User: The target is an Hpt domain-containing protein from Alloalcanivorax.

Target sequence: MQEPAVLNDGVIAELRDIMGGDFETLVESYRQDGRQRLDALQQAIREGHAEGVRQQAHSFKGSSGNLGAQRVSALCLEMEQLARDDQVDAAGDRLAALEQAFEESCQALGAQPA

Starting minibinder sequence: SKKEKAERAKKAVENALKALKKNFPEQVKQFEDQPIENLPDLILMILRIIREEPDPEKRKELKEMLAPVVEELKKELQ

Predicted starting complex, target first:
Amino acid sequence: MQEPAVLNDGVIAELRDIMGGDFETLVESYRQDGRQRLDALQQAIREGHAEGVRQQAHSFKGSSGNLGAQRVSALCLEMEQLARDDQVDAAGDRLAALEQAFEESCQALGAQPA
Amino acid sequence: SKKEKAERAKKAVENALKALKKNFPEQVKQFEDQPIENLPDLILMILRIIREEPDPEKRKELKEMLAPVVEELKKELQ
């Protein structure tokens, strides 16, 4: 199974073109939301709360896909599916990879032009 | 005032979603499970709807129709 690239470069290029200087505002909103969702995922996993994991993974999948953070989105899809099957511990096994993918996404978004 | 701008932006978000559902129901349906809670989320959803339209001529039409909405929403980000 192949891991997708961290970012969809075509999506990012188009967002930068359309948004201009406002692109950084979108990135900052994503950084803040993602940190909150990672915290909520960790707490839901500690509590064994499958529906909490599902809801947070679903929302994080959507916001990541909209921005082009495709590795994060793919990991969220896996966690959402595991949570639907009541496999909270297995979803928790994905959390470290999700955090790394999120950090790499934010670093790549912050390292782009300027 | 900042509070008045935020309330107008929230109403514009709601109106834009209603118009998108009416004019492009299939495109909006694929996002119905995603929360659209703020201006960045709405802007990103609109831009995703445009880029995922497979017909280049329809995609250009969507961009032209939605560009004024995106520009207004960008003003509210500041």

Reply: Every structure and effect discussed here is predicted, and none is measured.

User: In the first step, what does D33N+L47R in the binder do to affinity?

Reply: It sharply reduces predicted affinity. Binder Leu47, in helix 3, rests against the target's nonpolar Leu15, Ile18 and Met19. Arginine loses Met19, although it forms a salt bridge with target Glu14 and a hydrogen bond to the backbone of target Asn66. Binder loop residue 33 loses its backbone hydrogen bond to target His58, and the binder shifts. Either mutation could be responsible, and neither is kept.

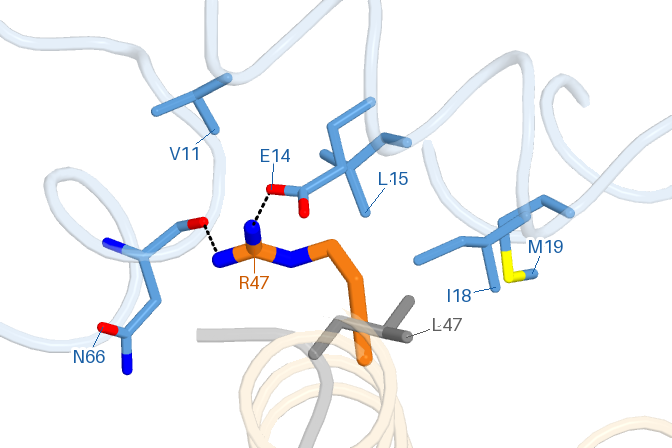
L47R beside target Val11, Glu14, Leu15, Ile18, Met19 and Asn66, with the old side chain gray, the new one orange and target residues blue. Dashes in these pictures mark polar contacts in a single prediction; a bond that most other predictions lack is treated as absent in the text.

User: Does R48L+K74I improve recognition of the target?

Reply: No, predicted recognition becomes much worse. In the start, binder Arg48 in helix 3 hydrogen-bonds to target Asn66, while Lys74 in helix 4 bonds to the backbone of target Ile18 and touches Met19 and Asp22. Neither nonpolar replacement can make such bonds, but the variant cannot be placed reliably, so its contacts are unknown. The start stays.

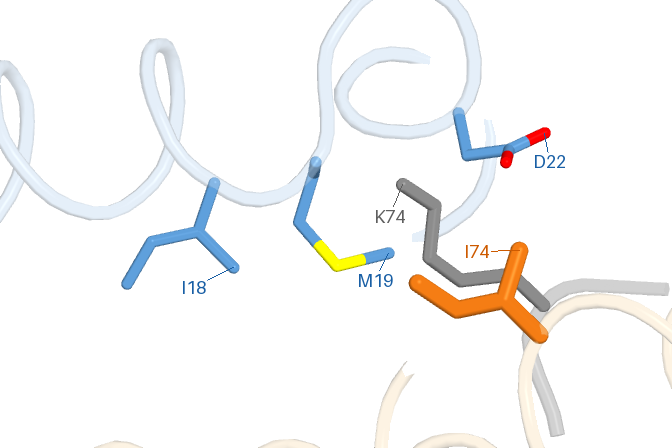
K74I overlaid on the earlier pose, near target Ile18, Met19 and Asp22.

User: What is the expected effect of L47F on binding?

Reply: It is expected to diminish binding, so leucine stays. Phenylalanine retains target Leu15 and Ile18 and reaches Val11 and Glu14, but loses Met19. This suggests that shape matters here as well as hydrophobicity.

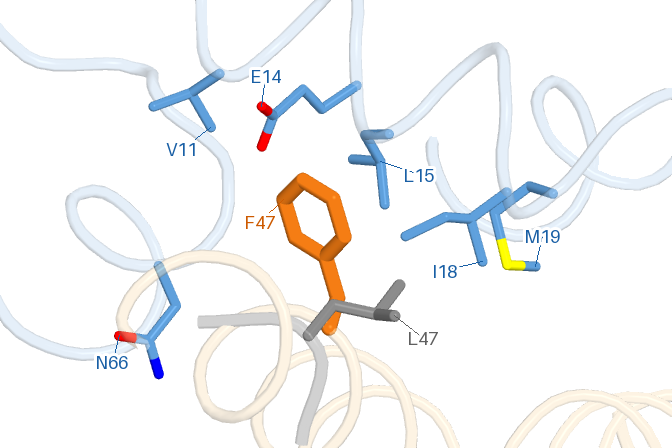
L47F among target Val11, Glu14, Leu15, Ile18 and Met19.

User: What does R48L alone do to affinity?

Reply: It greatly reduces predicted affinity and is dropped. Leucine cannot supply arginine's hydrogen bond to target Asn66, and again no dependable bound arrangement emerges. This mutation is damaging even without K74I.

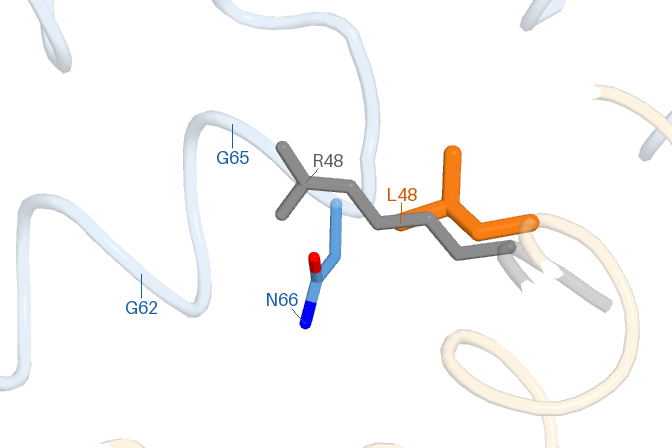
R48L near target Gly62, Gly65 and Asn66.

User: Does R48H+R51H confer improved recognition?

Reply: No, modelled recognition worsens, and both arginines stay. Binder His48 still hydrogen-bonds to target Asn66 but no longer packs against it. One helical turn along, binder Arg51 touches target Val11 and bonds to the Asn66 backbone, whereas histidine touches only target Glu14. Shorter reach may be the problem at either position.

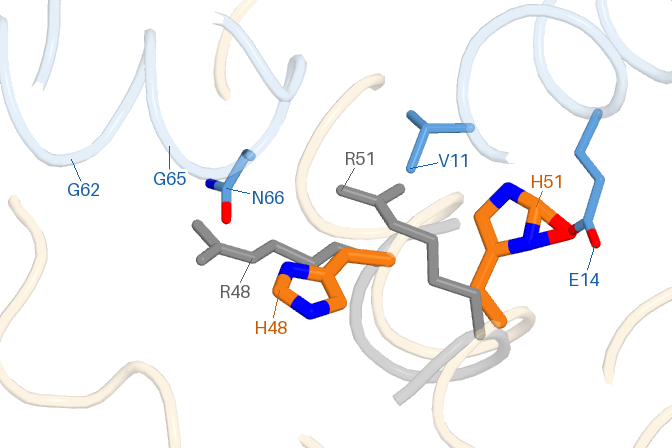
R48H+R51H with target Val11, Glu14, Gly62, Gly65 and Asn66.

User: What should I expect from R48K?

Reply: Weaker predicted binding, so the start remains the best design so far. Lysine keeps the positive charge and still lies against target Asn66, but the hydrogen bond disappears. Charge alone apparently cannot replace arginine's long reach and multiple hydrogen-bond donors.

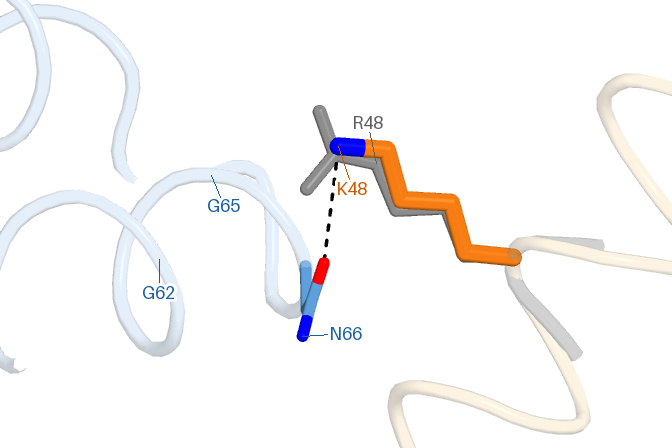
R48K beside target Gly62, Gly65 and Asn66.

User: What does Q34E do to affinity?

Reply: It raises predicted affinity greatly, giving the new best design so far. This binder loop residue keeps its hydrogen bond to target Asn66 and gives up contact with Gly62. The binder repositions: its Pro35 meets target His58, its Asp41 forms a salt bridge with target Arg37, and its Ile43 reaches target Leu26, while some other packing is lost. The benefit may come from this new seating, since glutamate gains no partner itself.

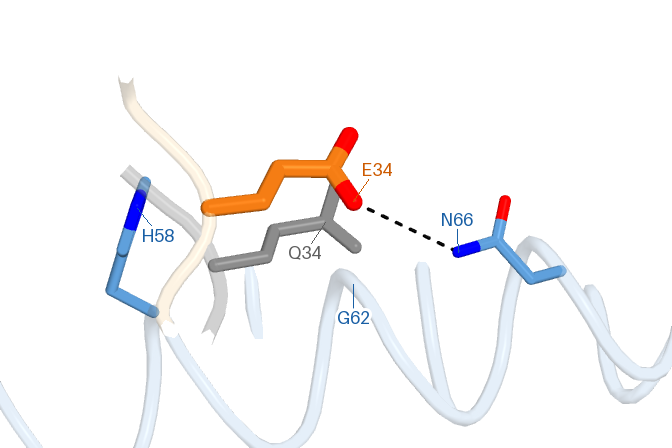
Q34E with target His58, Gly62 and Asn66.

User: Does E34Q+L42I improve recognition?

Reply: No, predicted recognition falls steeply, and the pair is discarded. Binder Gln34 touches target Gly62 again and retains the Asn66 bond, while binder Arg51 loses a salt bridge with target Glu14. Position 42 in helix 3 has no lasting target contact with either side chain. Undoing Q34E is the likelier cause, though this step cannot separate the two.

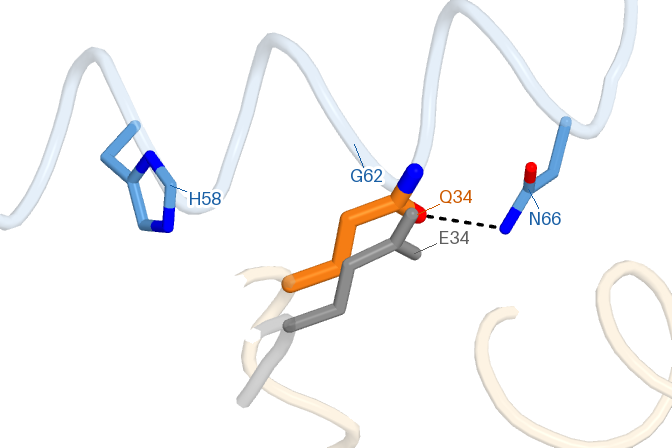
E34Q near target His58, Gly62 and Asn66.

User: What is the expected effect of M65I?

Reply: Essentially no effect on binding is expected, and it is not adopted. Neither methionine nor isoleucine at this helix 4 position steadily touches the target. A hydrogen bond from binder Asn38 to target Asp33 disappears at no evident cost.

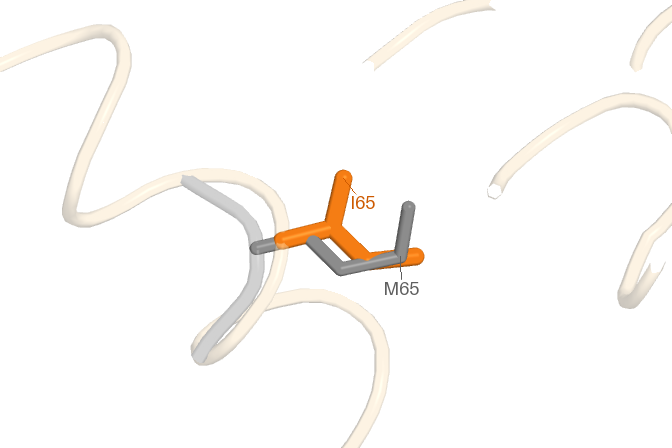
M65I, with no target residue close enough to draw.

User: What does E37T+L47R do to affinity?

Reply: It lowers predicted affinity substantially and is dropped. Binder loop residue Glu37 only grazes target Ser59, whereas Leu47 covers target Leu15, Ile18 and Met19. The variant has no trustworthy pose. Both steps containing L47R fare badly, suggesting that charge suits this nonpolar patch poorly, but neither isolates it.

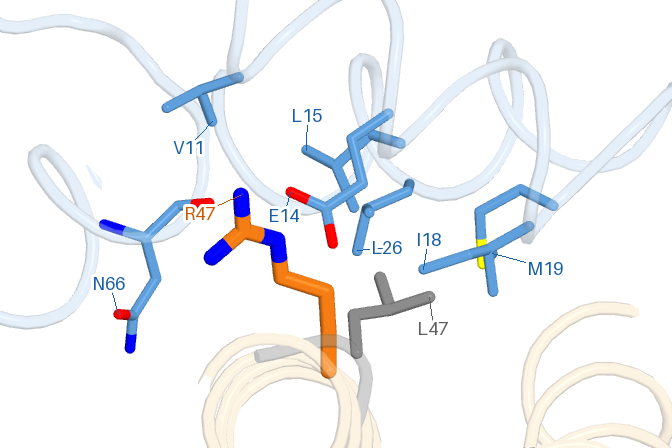
L47R near target Glu14, Leu15, Ile18, Met19 and Leu26.

User: Does P35V improve recognition?

Reply: No, computed recognition is far worse, so proline stays. Binder Pro35 sits against target His58 and Ser59, while valine holds no steady contact. The binder shifts, losing hydrogen bonds to target His58 and Asp33 and the salt bridge to target Arg37. Proline's ring restricts the backbone and probably helps shape this loop.

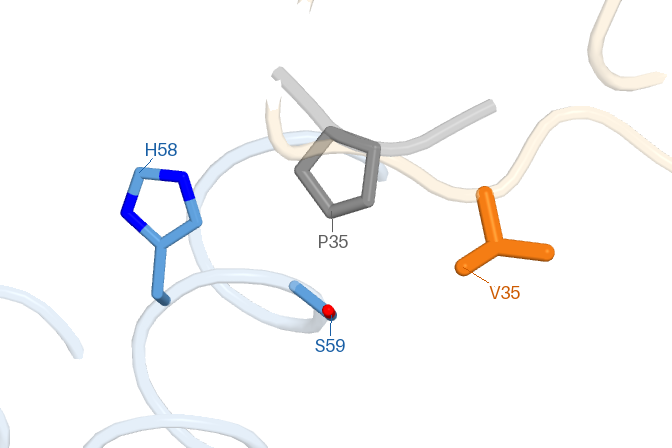
P35V beside target His58 and Ser59.

User: How is V70K expected to affect binding?

Reply: It is expected to leave binding about the same. Binder Val70 in helix 4 touches target Asp22; lysine adds a salt bridge to it and contact with target Met19. The cost of taking charged groups out of water may offset the gain. Valine stays.

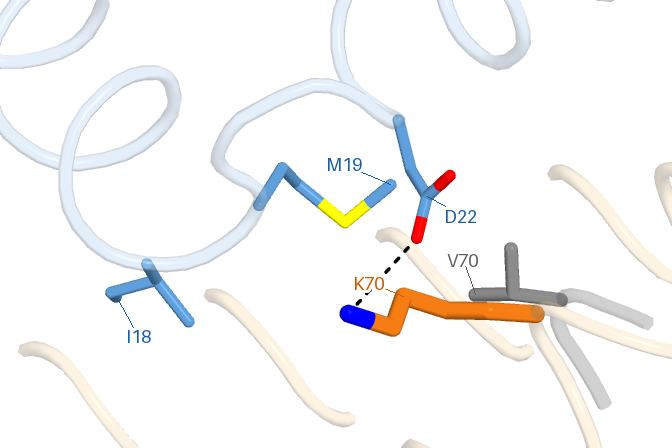
V70K with target Ile18, Met19 and Asp22.

User: What does L77Q do to affinity?

Reply: It leaves predicted affinity roughly unchanged and is not carried forward. Near the end of helix 4, leucine's contact with target Ser29 gives way to a hydrogen bond to the backbone of target Thr25. Binder Glu34 and Pro35 lose their contacts, so the contacts do not readily explain the even result.

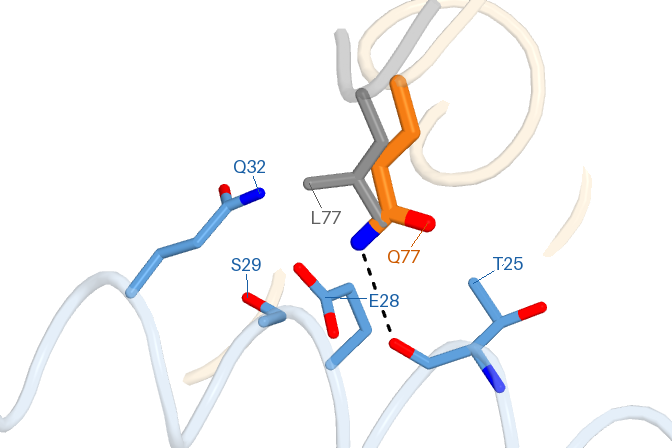
L77Q near target Thr25, Glu28, Ser29 and Gln32.

User: Does L77M confer improved recognition?

Reply: No, predicted recognition worsens greatly, and leucine stays. Methionine touches target Thr25 instead of Ser29, and the distant binder loop loses contacts with target His58 and Asp33. Glutamine also disturbs that loop, so why methionine fares so much worse is unclear.

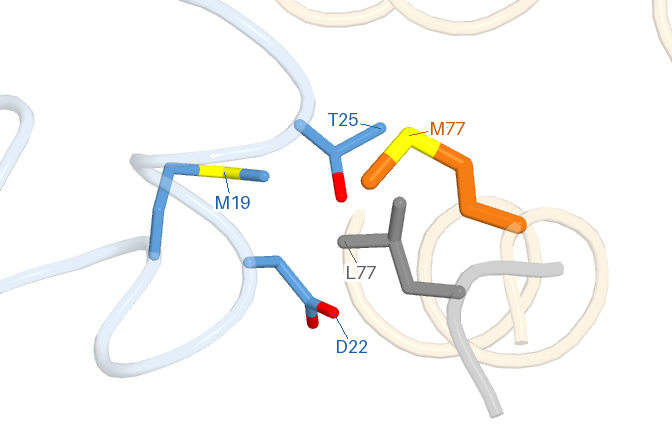
L77M, with the old binder overlaid on the new pose, near target Met19, Asp22 and Thr25.

User: What is the expected effect of D41Q?

Reply: It is expected to enhance binding, and it joins Q34E in the best design so far. Binder Asp41 in helix 3 pairs with target Arg37 but also sits near the negative target Asp33. Neutral glutamine gives up the salt bridge and hydrogen-bonds to target Ser59. Relief from repulsion, together with the new bond, plausibly outweighs the loss.

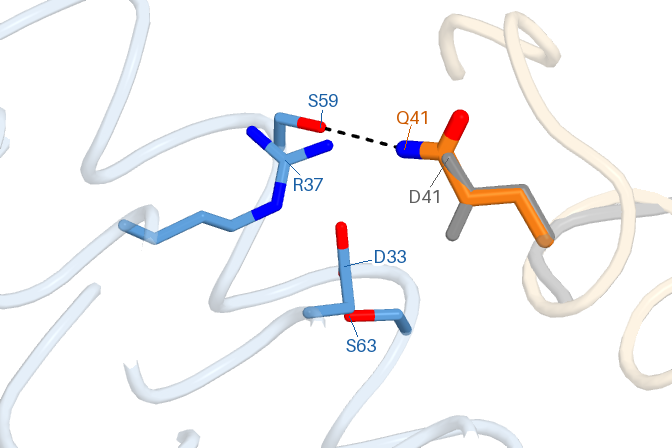
D41Q among target Asp33, Arg37, Ser59 and Ser63.

User: What does E34Q alone do to affinity now?

Reply: It sharply reduces predicted affinity, so Glu34 stays. Both side chains touch target Gly62 and hydrogen-bond to Asn66, so local contacts do not explain it. The binder shifts, however, and its Asn38 and Gln41 lose their bonds to target Asp33 and Ser59. Glutamate may help maintain this design's seating.

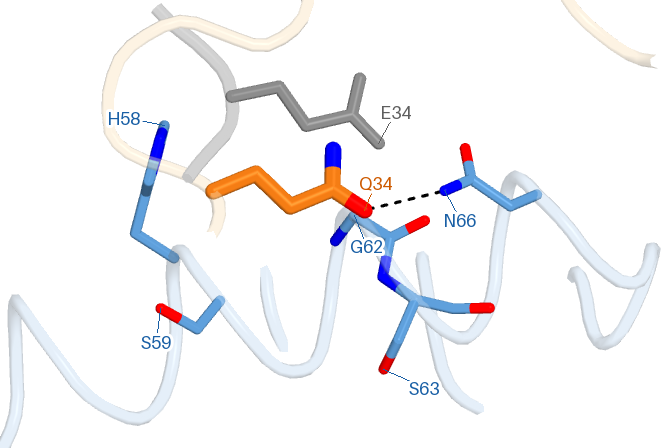
E34Q with target His58, Ser59, Gly62, Ser63 and Asn66.

User: Does E34R improve recognition?

Reply: No, modelled recognition is much poorer, and it is dropped. Arginine loses glutamate's contacts with target Gly62 and Asn66, and the shifted binder loses hydrogen bonds to target His58, Asp33 and Ser59. Its greater length or reversed charge may unsettle the loop.

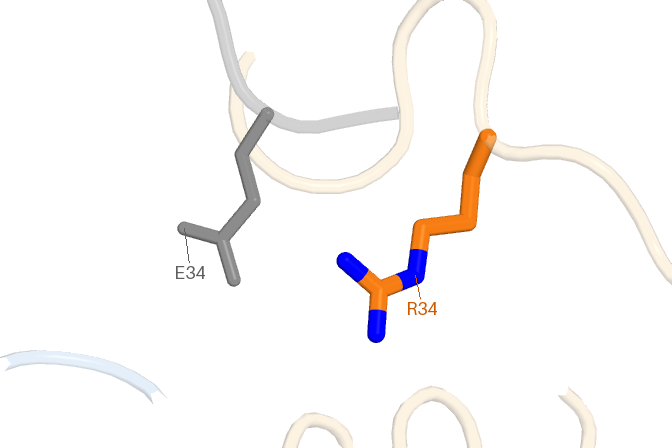
E34R, with the old binder overlaid on the new pose and no target residue close enough to draw.

User: What is the expected effect of E34Q+P40L?

Reply: It is expected to enhance binding, and both mutations are kept. Binder Pro40 in helix 3 touches only target Ser29, while leucine reaches Ser29, Tyr30 and Asp33. Binder Gln34 keeps the bond to target Asn66 but leaves Gly62, and binder Gln41 loses its bond to target Ser59. Because E34Q alone is strongly unfavorable in the same background, the gain points to P40L, probably through broader packing against the target helix.

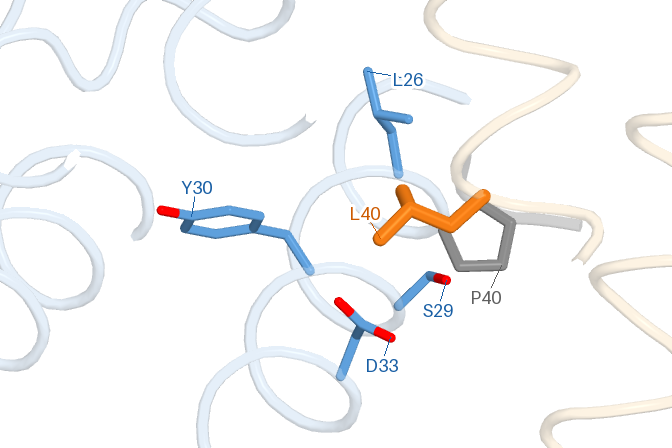
P40L beside target Leu26, Ser29, Tyr30 and Asp33.

User: Which design is best overall?

Reply: The one from that last step, which is predicted to bind far better than the start. With position 34 back to glutamine, it differs from the start only by P40L+D41Q.

Final sequence: SKKEKAERAKKAVENALKALKKNFPEQVKQFEDQPIENLLQLILMILRIIREEPDPEKRKELKEMLAPVVEELKKELQ

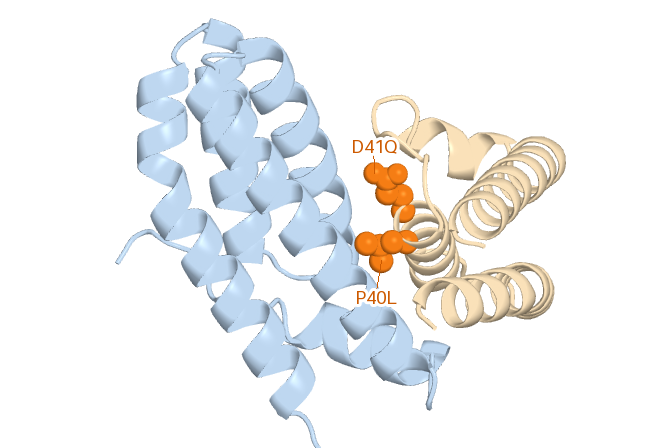
The final complex, with the target pale blue, the binder pale orange and the side chains changed by P40L+D41Q as orange spheres.

User: What does this target want from a binder?

Reply: The predictions favor a nonpolar face on binder helix 3: Leu40 against target Ser29, Tyr30 and Asp33, Leu44 against target Leu26 and Leu67, and Leu47 against target Leu15, Ile18 and Met19. Beside these, they favor long arginines, with binder Arg48 bonding to target Asn66 and Arg51 pairing with target Glu14. At binder position 41, neutral glutamine is preferred to aspartate.

In the binder loop, they favor Pro35 against target His58 and Ser59, and a residue at 34 that hydrogen-bonds to target Asn66. Glutamate does best there alongside binder Pro40, but is untested with Leu40. Binder helix 4 adds contacts, including Lys74 with target Asp22 and Leu77 with target Glu28 and Ser29, though no mutation tried there helps.

The predictions argue against replacing binder Arg48 or Pro35, and against phenylalanine or probably arginine at 47, arginine at 34 and methionine at 77.